User: The target is the BGL operon antiterminator BglG from Lactococcus.

Target sequence: MSDESNGFKKAKLVSSIINLVKYASMCELNTASIHYNRFLIHVRYFADRFFSNLLIDEADGLYKQMWHLYPIEMGIALRIAEYIMQTYQIKIPESELAYLGVHINRLIQYSSNGTKKGQILEK

Starting binder: MPLTREELKEILREIIVKQAVKMFYEMQDEYREEYKEEYGGEPTPEELRAYALRKASKYAYNEMLNLFGDEKEAEEVVEEFKKALNQ

Computed backbone of the complex, before any changes:
């Protein structure tokens, strides 16, 4: 059992995920932008669910649809899942990967460049 | 057939509501510790339930807002969450 506090473990996971998305997306992320801050909040919620053993584990059909809609974002989600398996020996459910992919898509769509890039969930 | 954008939004709203309900019922120990750190004392059962409701509501609001950027829709998902609690 690690002696690290829950707050430290969450911060470490959040930082690792943010760094992975930054490098894998090849996007310049503006850390002052509202879209970056919204993504950060989502990753913090993901970390809360992860360490509380509350990850989504329902078959909702989203995973297959996300691969069809946003294959680049799903590739990034898989890299996050690989990191988590390597570091924590925990497999991320497909529902969580799909959900993460949606949030990655929103971040990339509203990247720090202020310009839409590719196909995205936009009204 | 691929999902329409509206069908995807409805699926995500359902996921967010289910997550919020699960957090409300299952993160009680975490919320108790957060309450103690924030307010300096043990919560009563009523105080803990109110704290959990606020935290899970904020989760639902923020997740919906993060995905779709619409404050009205984020407010609606919070109301859906509260309705789903049946409490």
């Amino acid at each position: 059992m690690s002696d690290e506090s829950n707050g430290f473990k969450k911060a470490k996971l959040v930082s690792s995920i943010i760094n992975l998305v930054k490098y894998a997306s090849m996007c310049e992320l503006n850390t002052a932008s509202i879209h970056y801050n919204r993504f950060l909040i989502h990753v913090r919620y993901f970390a809360d669910r992860f360490f509380s053993n509350l990850l989504i584990d329902e078959a909702d059909g989203l995973y297959k649809q996300m691969w069809h809609l946003y294959p680049i974002e799903m590739g990034i989600a898989l890299r996050i899942a690989e990191y988590i398996m390597q570091t924590y020996q925990i497999k991320i459910p497909e529902s969580e990967l799909a959900y993460l992919g949606v949030h990655i898509n929103r971040l990339i769509q509203y990247s720090s460049n202020g310009t839409k890039k590719g196909q995205i969930l936009e009204k | 057939m691929p999902l329409t954008r509206e069908e995807l939004k409805e699926i995500l709203r359902e996921i967010i509501v289910k997550q919020a309900v699960k957090m409300f019922y299952e993160m009680q120990d975490e919320y108790r510790e957060e309450y103690k750190e924030e307010y300096g004392g043990e919560p009563t059962p009523e105080e803990l339930r109110a704290y959990a409701l606020r935290k899970a509501s904020k989760y639902a609001y923020n997740e919906m807002l993060n995905l779709f950027g619409d404050e009205k829709e984020a407010e609606e998902v919070v109301e859906e969450f509260k309705k789903a609690l049946n409490q």

Model: Nothing here is measured at the bench; all structures and changes in binding are computed predictions.

User: What do I15L and N62D together do to binding?

Model: They strengthen predicted binding, and this variant becomes the current lead. In the binder's first helix, L15 keeps the packing against target Y99 and adds target I56. In the second, D62 touches and hydrogen-bonds to target Y45, as N62 does. Binder Q19 trades Y99 packing for a bond to the target's L54 backbone, and binder E63 loses its bond to H103. Broader hydrophobic contact may help, but neither edit can be credited alone.

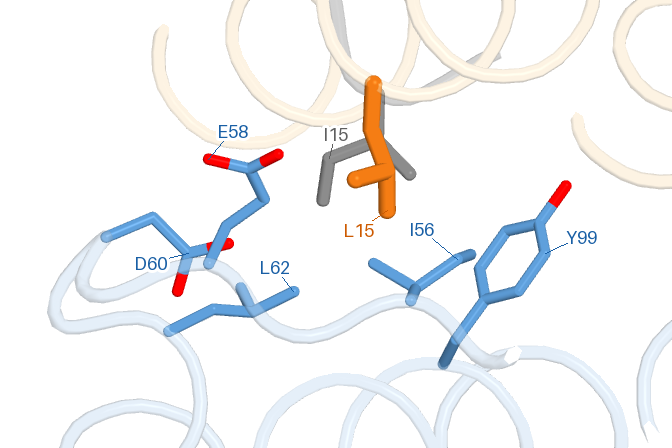
I15L near target I56 and Y99, with the old side chain gray, the new one orange and target residues blue. Only one of the repeated predictions is pictured each time, with dashes for its possible hydrogen bonds; the text follows the consensus of the predictions, so the two can differ.

User: Is the E63L variant worse at binding than the current lead?

Model: Yes, it is predicted to be far worse, with no reliable bound structure. E63, in the second helix, hydrogen-bonds to target H42 and Y99 and rests against Y45. Leucine cannot make those bonds, which probably explains the loss.

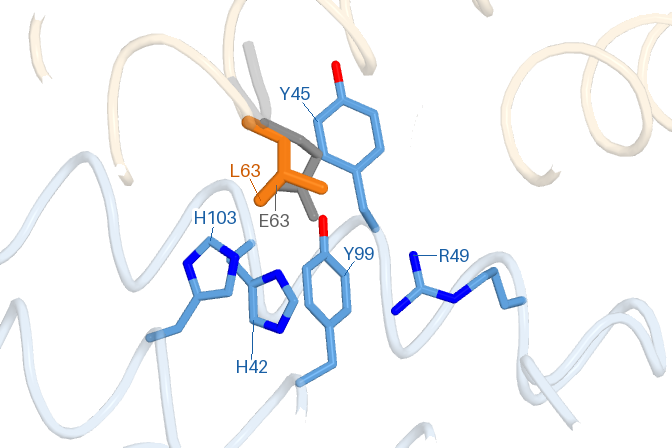
E63L overlaid on the earlier pose, near target H42, Y45, Y99 and H103.

User: Which way does binding move with L12S?

Model: Sharply downward in the prediction, and the binder's placement becomes uncertain. L12, in the first helix, lies against target Y99 and V102. Serine is likely too small and polar to cover that hydrophobic patch.

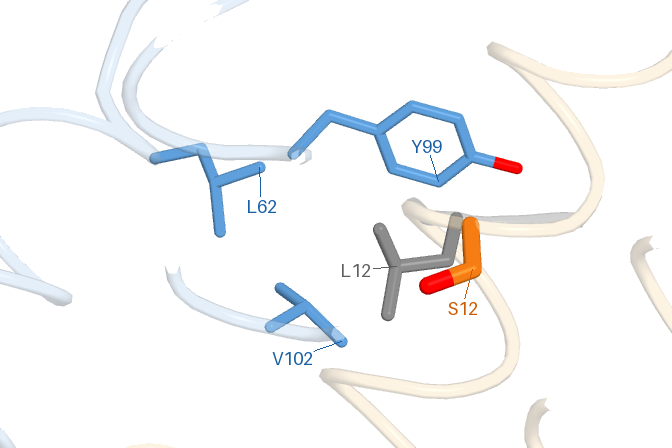
L12S near target L62, Y99 and V102.

User: Do L8Q and I16W disrupt association with the target?

Model: Yes, modelled association suffers badly, leaving no trustworthy pose. Both sit in the first helix, where L8 grazes target L62, L69 and Y70, and I16 brushes Y99. Added polarity at 8 or bulk at 16 could be responsible; this variant cannot separate them.

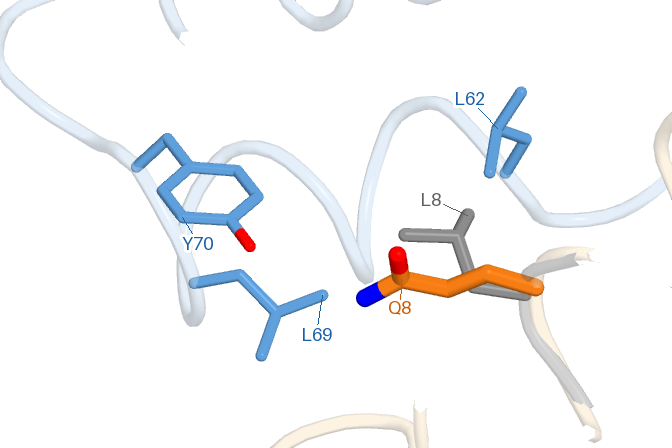
L8Q overlaid on the earlier pose, near target L62, L69 and Y70.

User: What happens to binding with Q19I and L67T?

Model: Predicted binding weakens greatly, and no convincing complex emerges. Binder Q19 touches target R49 and I56 and bonds to the L54 backbone, which isoleucine's side chain cannot do. Binder L67 sits against target V102 and H103, where threonine offers less hydrophobic surface. Either edit might be to blame.

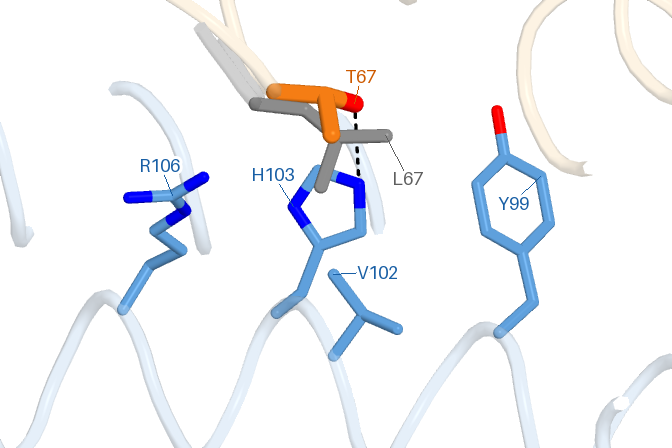
L67T near target V102, H103 and R106.

User: Does the variant with L3I and K22R bind worse than the current lead?

Model: No, it is predicted to bind better and becomes the current lead. In the binder's opening loop, I3 preserves L3's packing and backbone bond with target Q65. In the first helix, K22 only skims target L55, whereas R22 lies against L54 and hydrogen-bonds to the L54 and L55 backbone. Arginine suits exposed carbonyls, though its contribution is not isolated.

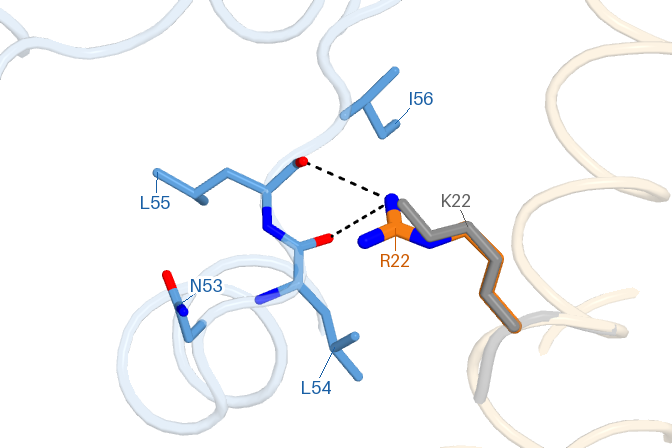
K22R beside target N53, L54, L55 and I56.

User: In which direction does L8I shift binding?

Model: Downward, by the prediction. L8 lightly touches target L62 and L69, while I8 settles against L62. Binder L12 also gains L62, but binder D62 loses target I41. These mixed changes do not clearly explain the decline.

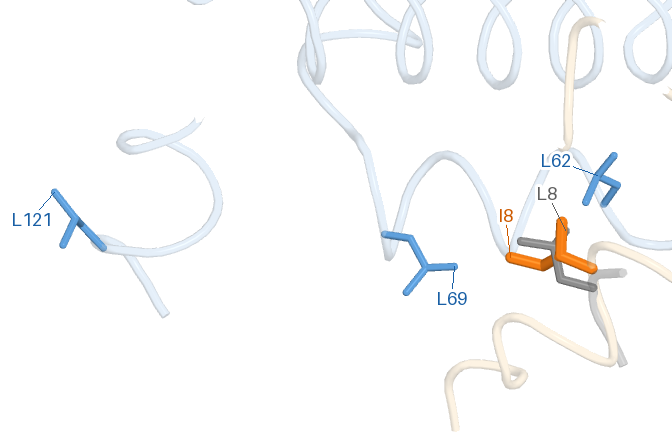
L8I near target L62, L69 and L121.

User: Does E63Y disrupt association?

Model: Yes, severely in the prediction, with no dependable pose. Tyrosine can hydrogen-bond, but it is bulky and uncharged. As with leucine, the result suggests that glutamate's carboxylate is what fits between target H42 and Y99.

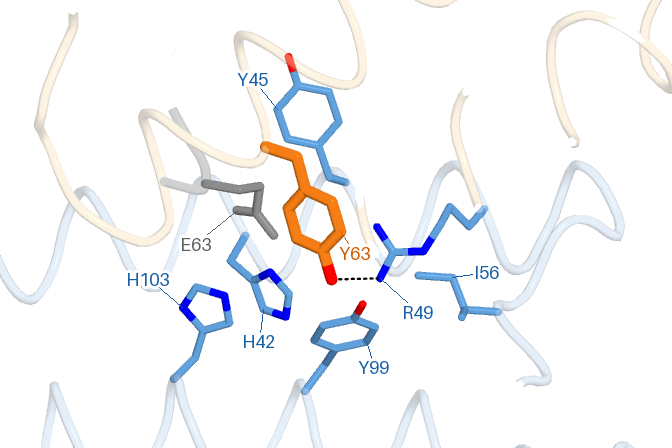
E63Y near target H42, Y45, Y99 and H103.

User: What does E26G do to binding?

Model: It strengthens predicted binding and is carried into the current lead. E26, in the first helix, presses on target L54, which glycine hardly reaches. Binder M23 now meets target R49 and binder M27 meets D48, although Q19 loses its backbone bond to L54. Removing the side chain may let the helix settle closer.

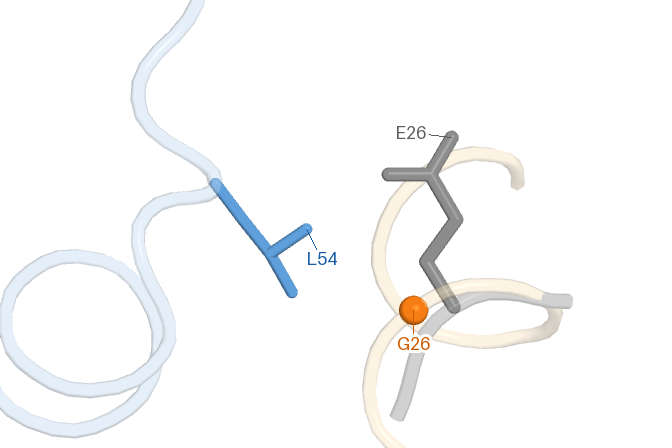
E26G beside target L54.

User: Is the K72E variant a worse binder than the current lead?

Model: No, they are predicted to be comparable, so the edit is not kept. Position 72, in the binder's third helix, has no lasting target contact with either charge.

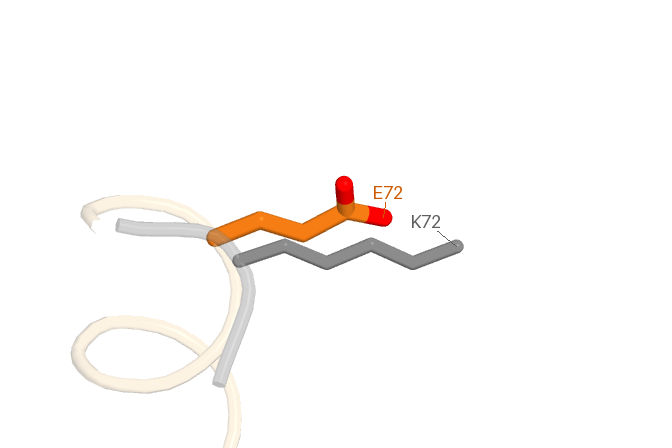
K72E, with no target residue close enough to draw.

User: Which way does binding go with E63K?

Model: Steeply downward in the prediction, without a credible bound arrangement. Lysine puts a positive hydrogen-bond donor where glutamate accepts bonds from target H42 and Y99. Hydrophobic, aromatic and basic replacements all fare poorly, pointing to a specific need for the carboxylate.

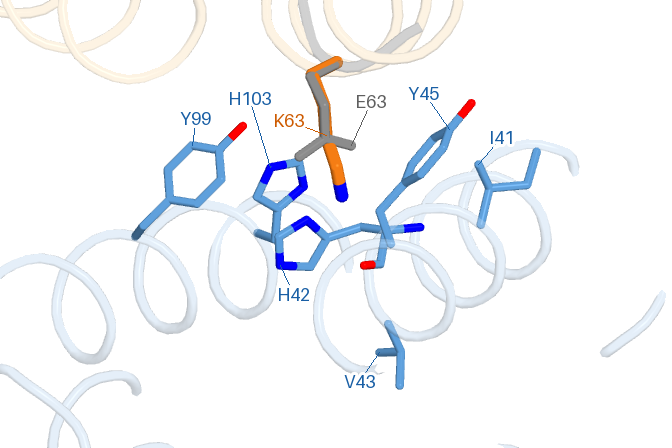
E63K overlaid on the earlier pose, near target H42, Y45, Y99 and H103.

User: Does G26Y interfere with association?

Model: Yes, predicted association weakens. Tyrosine restores packing against target L54, but binder M23 loses target R49. Both glutamate and tyrosine trail glycine, so a large side chain here may hold neighbouring residues away from the target.

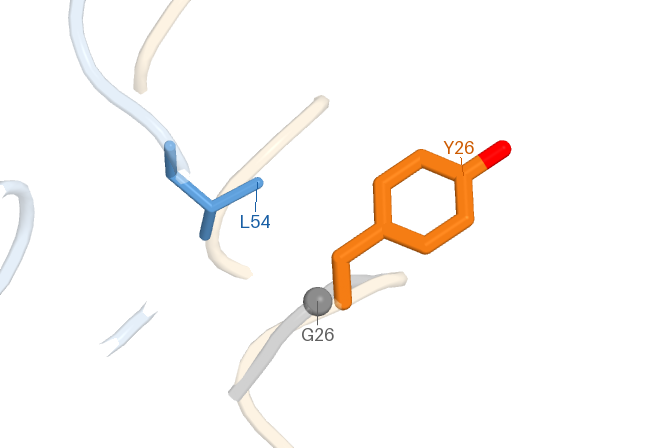
G26Y beside target L54.

User: What does I16W do to binding on its own?

Model: It greatly weakens predicted binding. W16 still touches target Y99, but binder E63 loses its bond to that tyrosine, L12 loses target V102, and M23 loses R49. Binder L8 gains target L62 and Q19 regains its L54 bond, without making up the difference. The large ring probably crowds the area around Y99, and may also account for the earlier drop alongside L8Q.

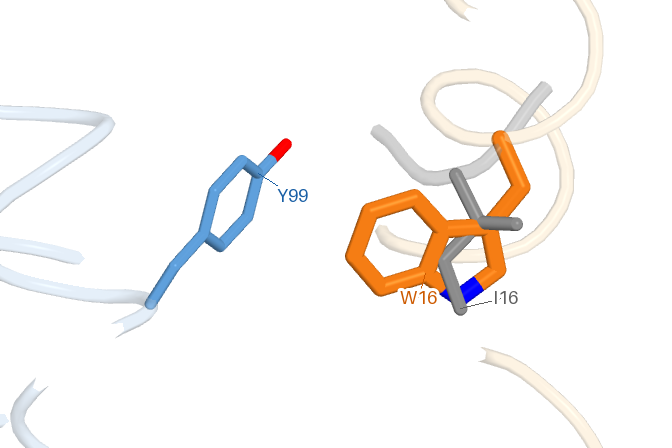
I16W beside target Y99.

User: Is the variant with L67D and F68I worse at binding than the current lead?

Model: Yes, it is predicted to be worse. In the second helix, D67 gives up leucine's packing on target V102 and H103 and keeps the backbone bond to R106. It gains a salt bridge to R38, a hydrogen bond to H35, and contact with R106 and Y110. I68 grazes H103, where F68 has no steady contact, and binder R5 ends up near the like-charged target R106. The polar gains may not repay the lost hydrophobic cover, but the edits are not separated.

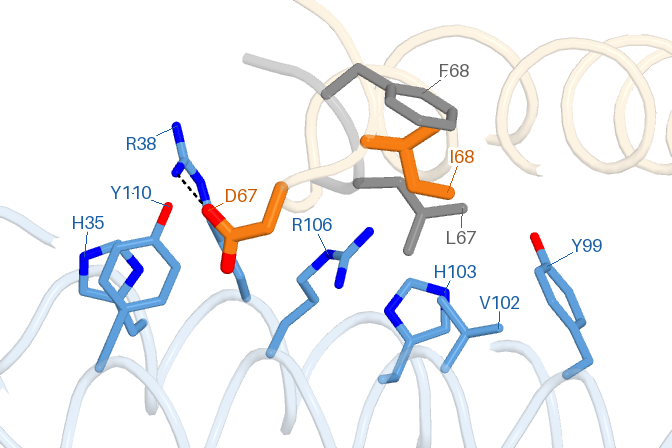
L67D and F68I near target H35, R38, V102, H103, R106 and Y110.

User: In which direction does R22L move binding?

Model: Neither way in the prediction, and R22 stays. Leucine keeps contact with target I56 but loses the L54 packing and the backbone bonds to L54 and L55, while binder P2 picks up target H68. Arginine's bonds therefore appear dispensable.

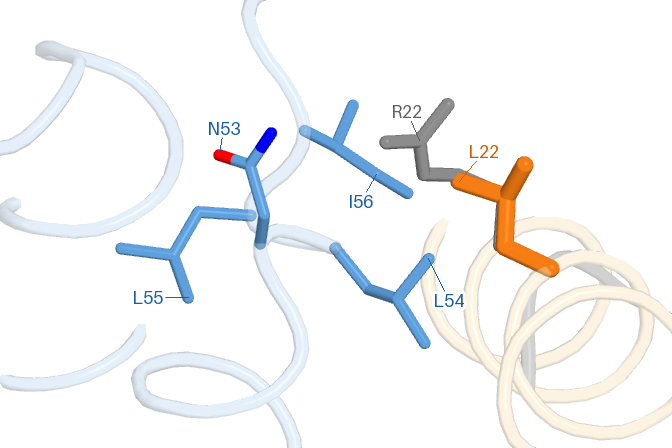
R22L beside target N53, L54, L55 and I56.

User: Does Q28L disrupt association?

Model: No, predicted association improves, and this variant becomes the current lead. Neither residue at this first-helix position keeps in touch with the target, so contacts do not explain the gain. Leucine might stabilize the binder's own fold.

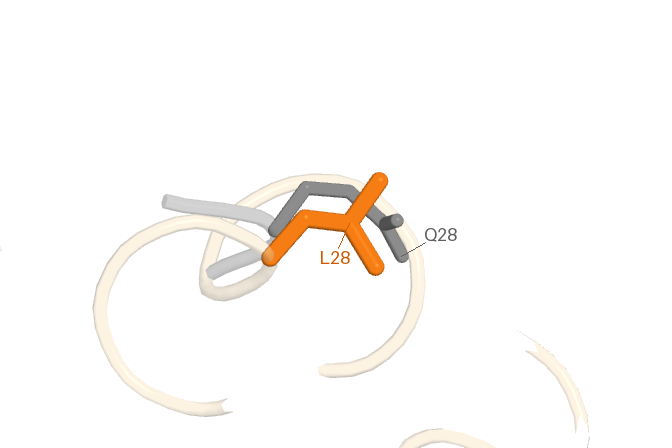
Q28L, with no target residue close enough to draw.

User: What do P2I and K58Q do to binding?

Model: Nothing notable; predicted binding holds steady, and neither is kept. In the opening loop, P2 brushes target Q65, whereas I2 rests on L69. Binder position 58 only skims target Y45 either way, and binder L15 loses target I56. The gain and loss may cancel.

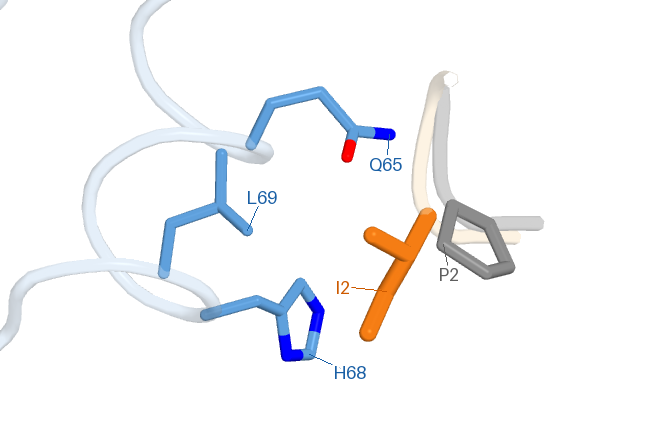
P2I near target Q65, H68 and L69.

User: Which design comes out best overall?

Model: The one carrying L3I, I15L, K22R, E26G, Q28L and N62D. It is predicted to bind far better than the start, with a confidently modelled interface.

Final sequence: MPITREELKEILRELIVKQAVRMFYGMLDEYREEYKEEYGGEPTPEELRAYALRKASKYAYDEMLNLFGDEKEAEEVVEEFKKALNQ

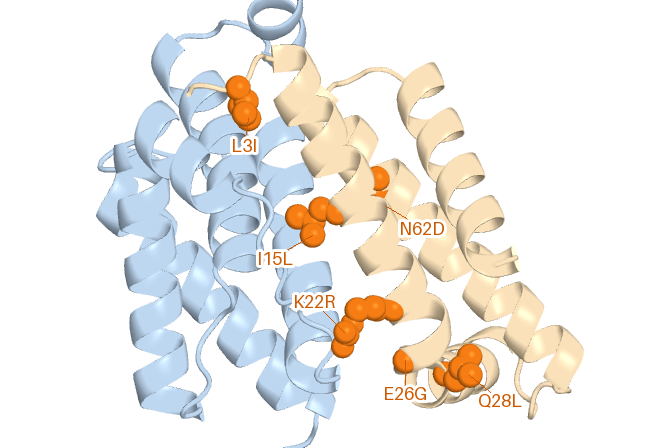
The final complex, with the target pale blue, the binder pale orange and side chains that differ from the start as orange spheres.

User: What does this target want from a binder?

Model: The predictions favor glutamate at binder position 63, bonding to target H42, Y99 and H103, surrounded by medium-sized hydrophobic side chains. L12, L15 and I16 cover target Y99, with L12 reaching V102 and L15 reaching I56, while L67 covers V102 and H103. The evidence for 15 and 67 comes only from paired edits.

Beside this core, the favored design has binder Y59 and D62 engaging target Y45, and Q19 and R22 lying along target I56, although leucine serves about equally at 22. Glycine is preferred at 26, apparently letting M23 and M27 reach target R49 and D48. Leucine is favored at 8 and 28, for reasons the contacts leave open.

The predictions argue against replacing E63, putting a small polar residue at 12, adding bulk at 16 or 26 and, less certainly, making 67 polar.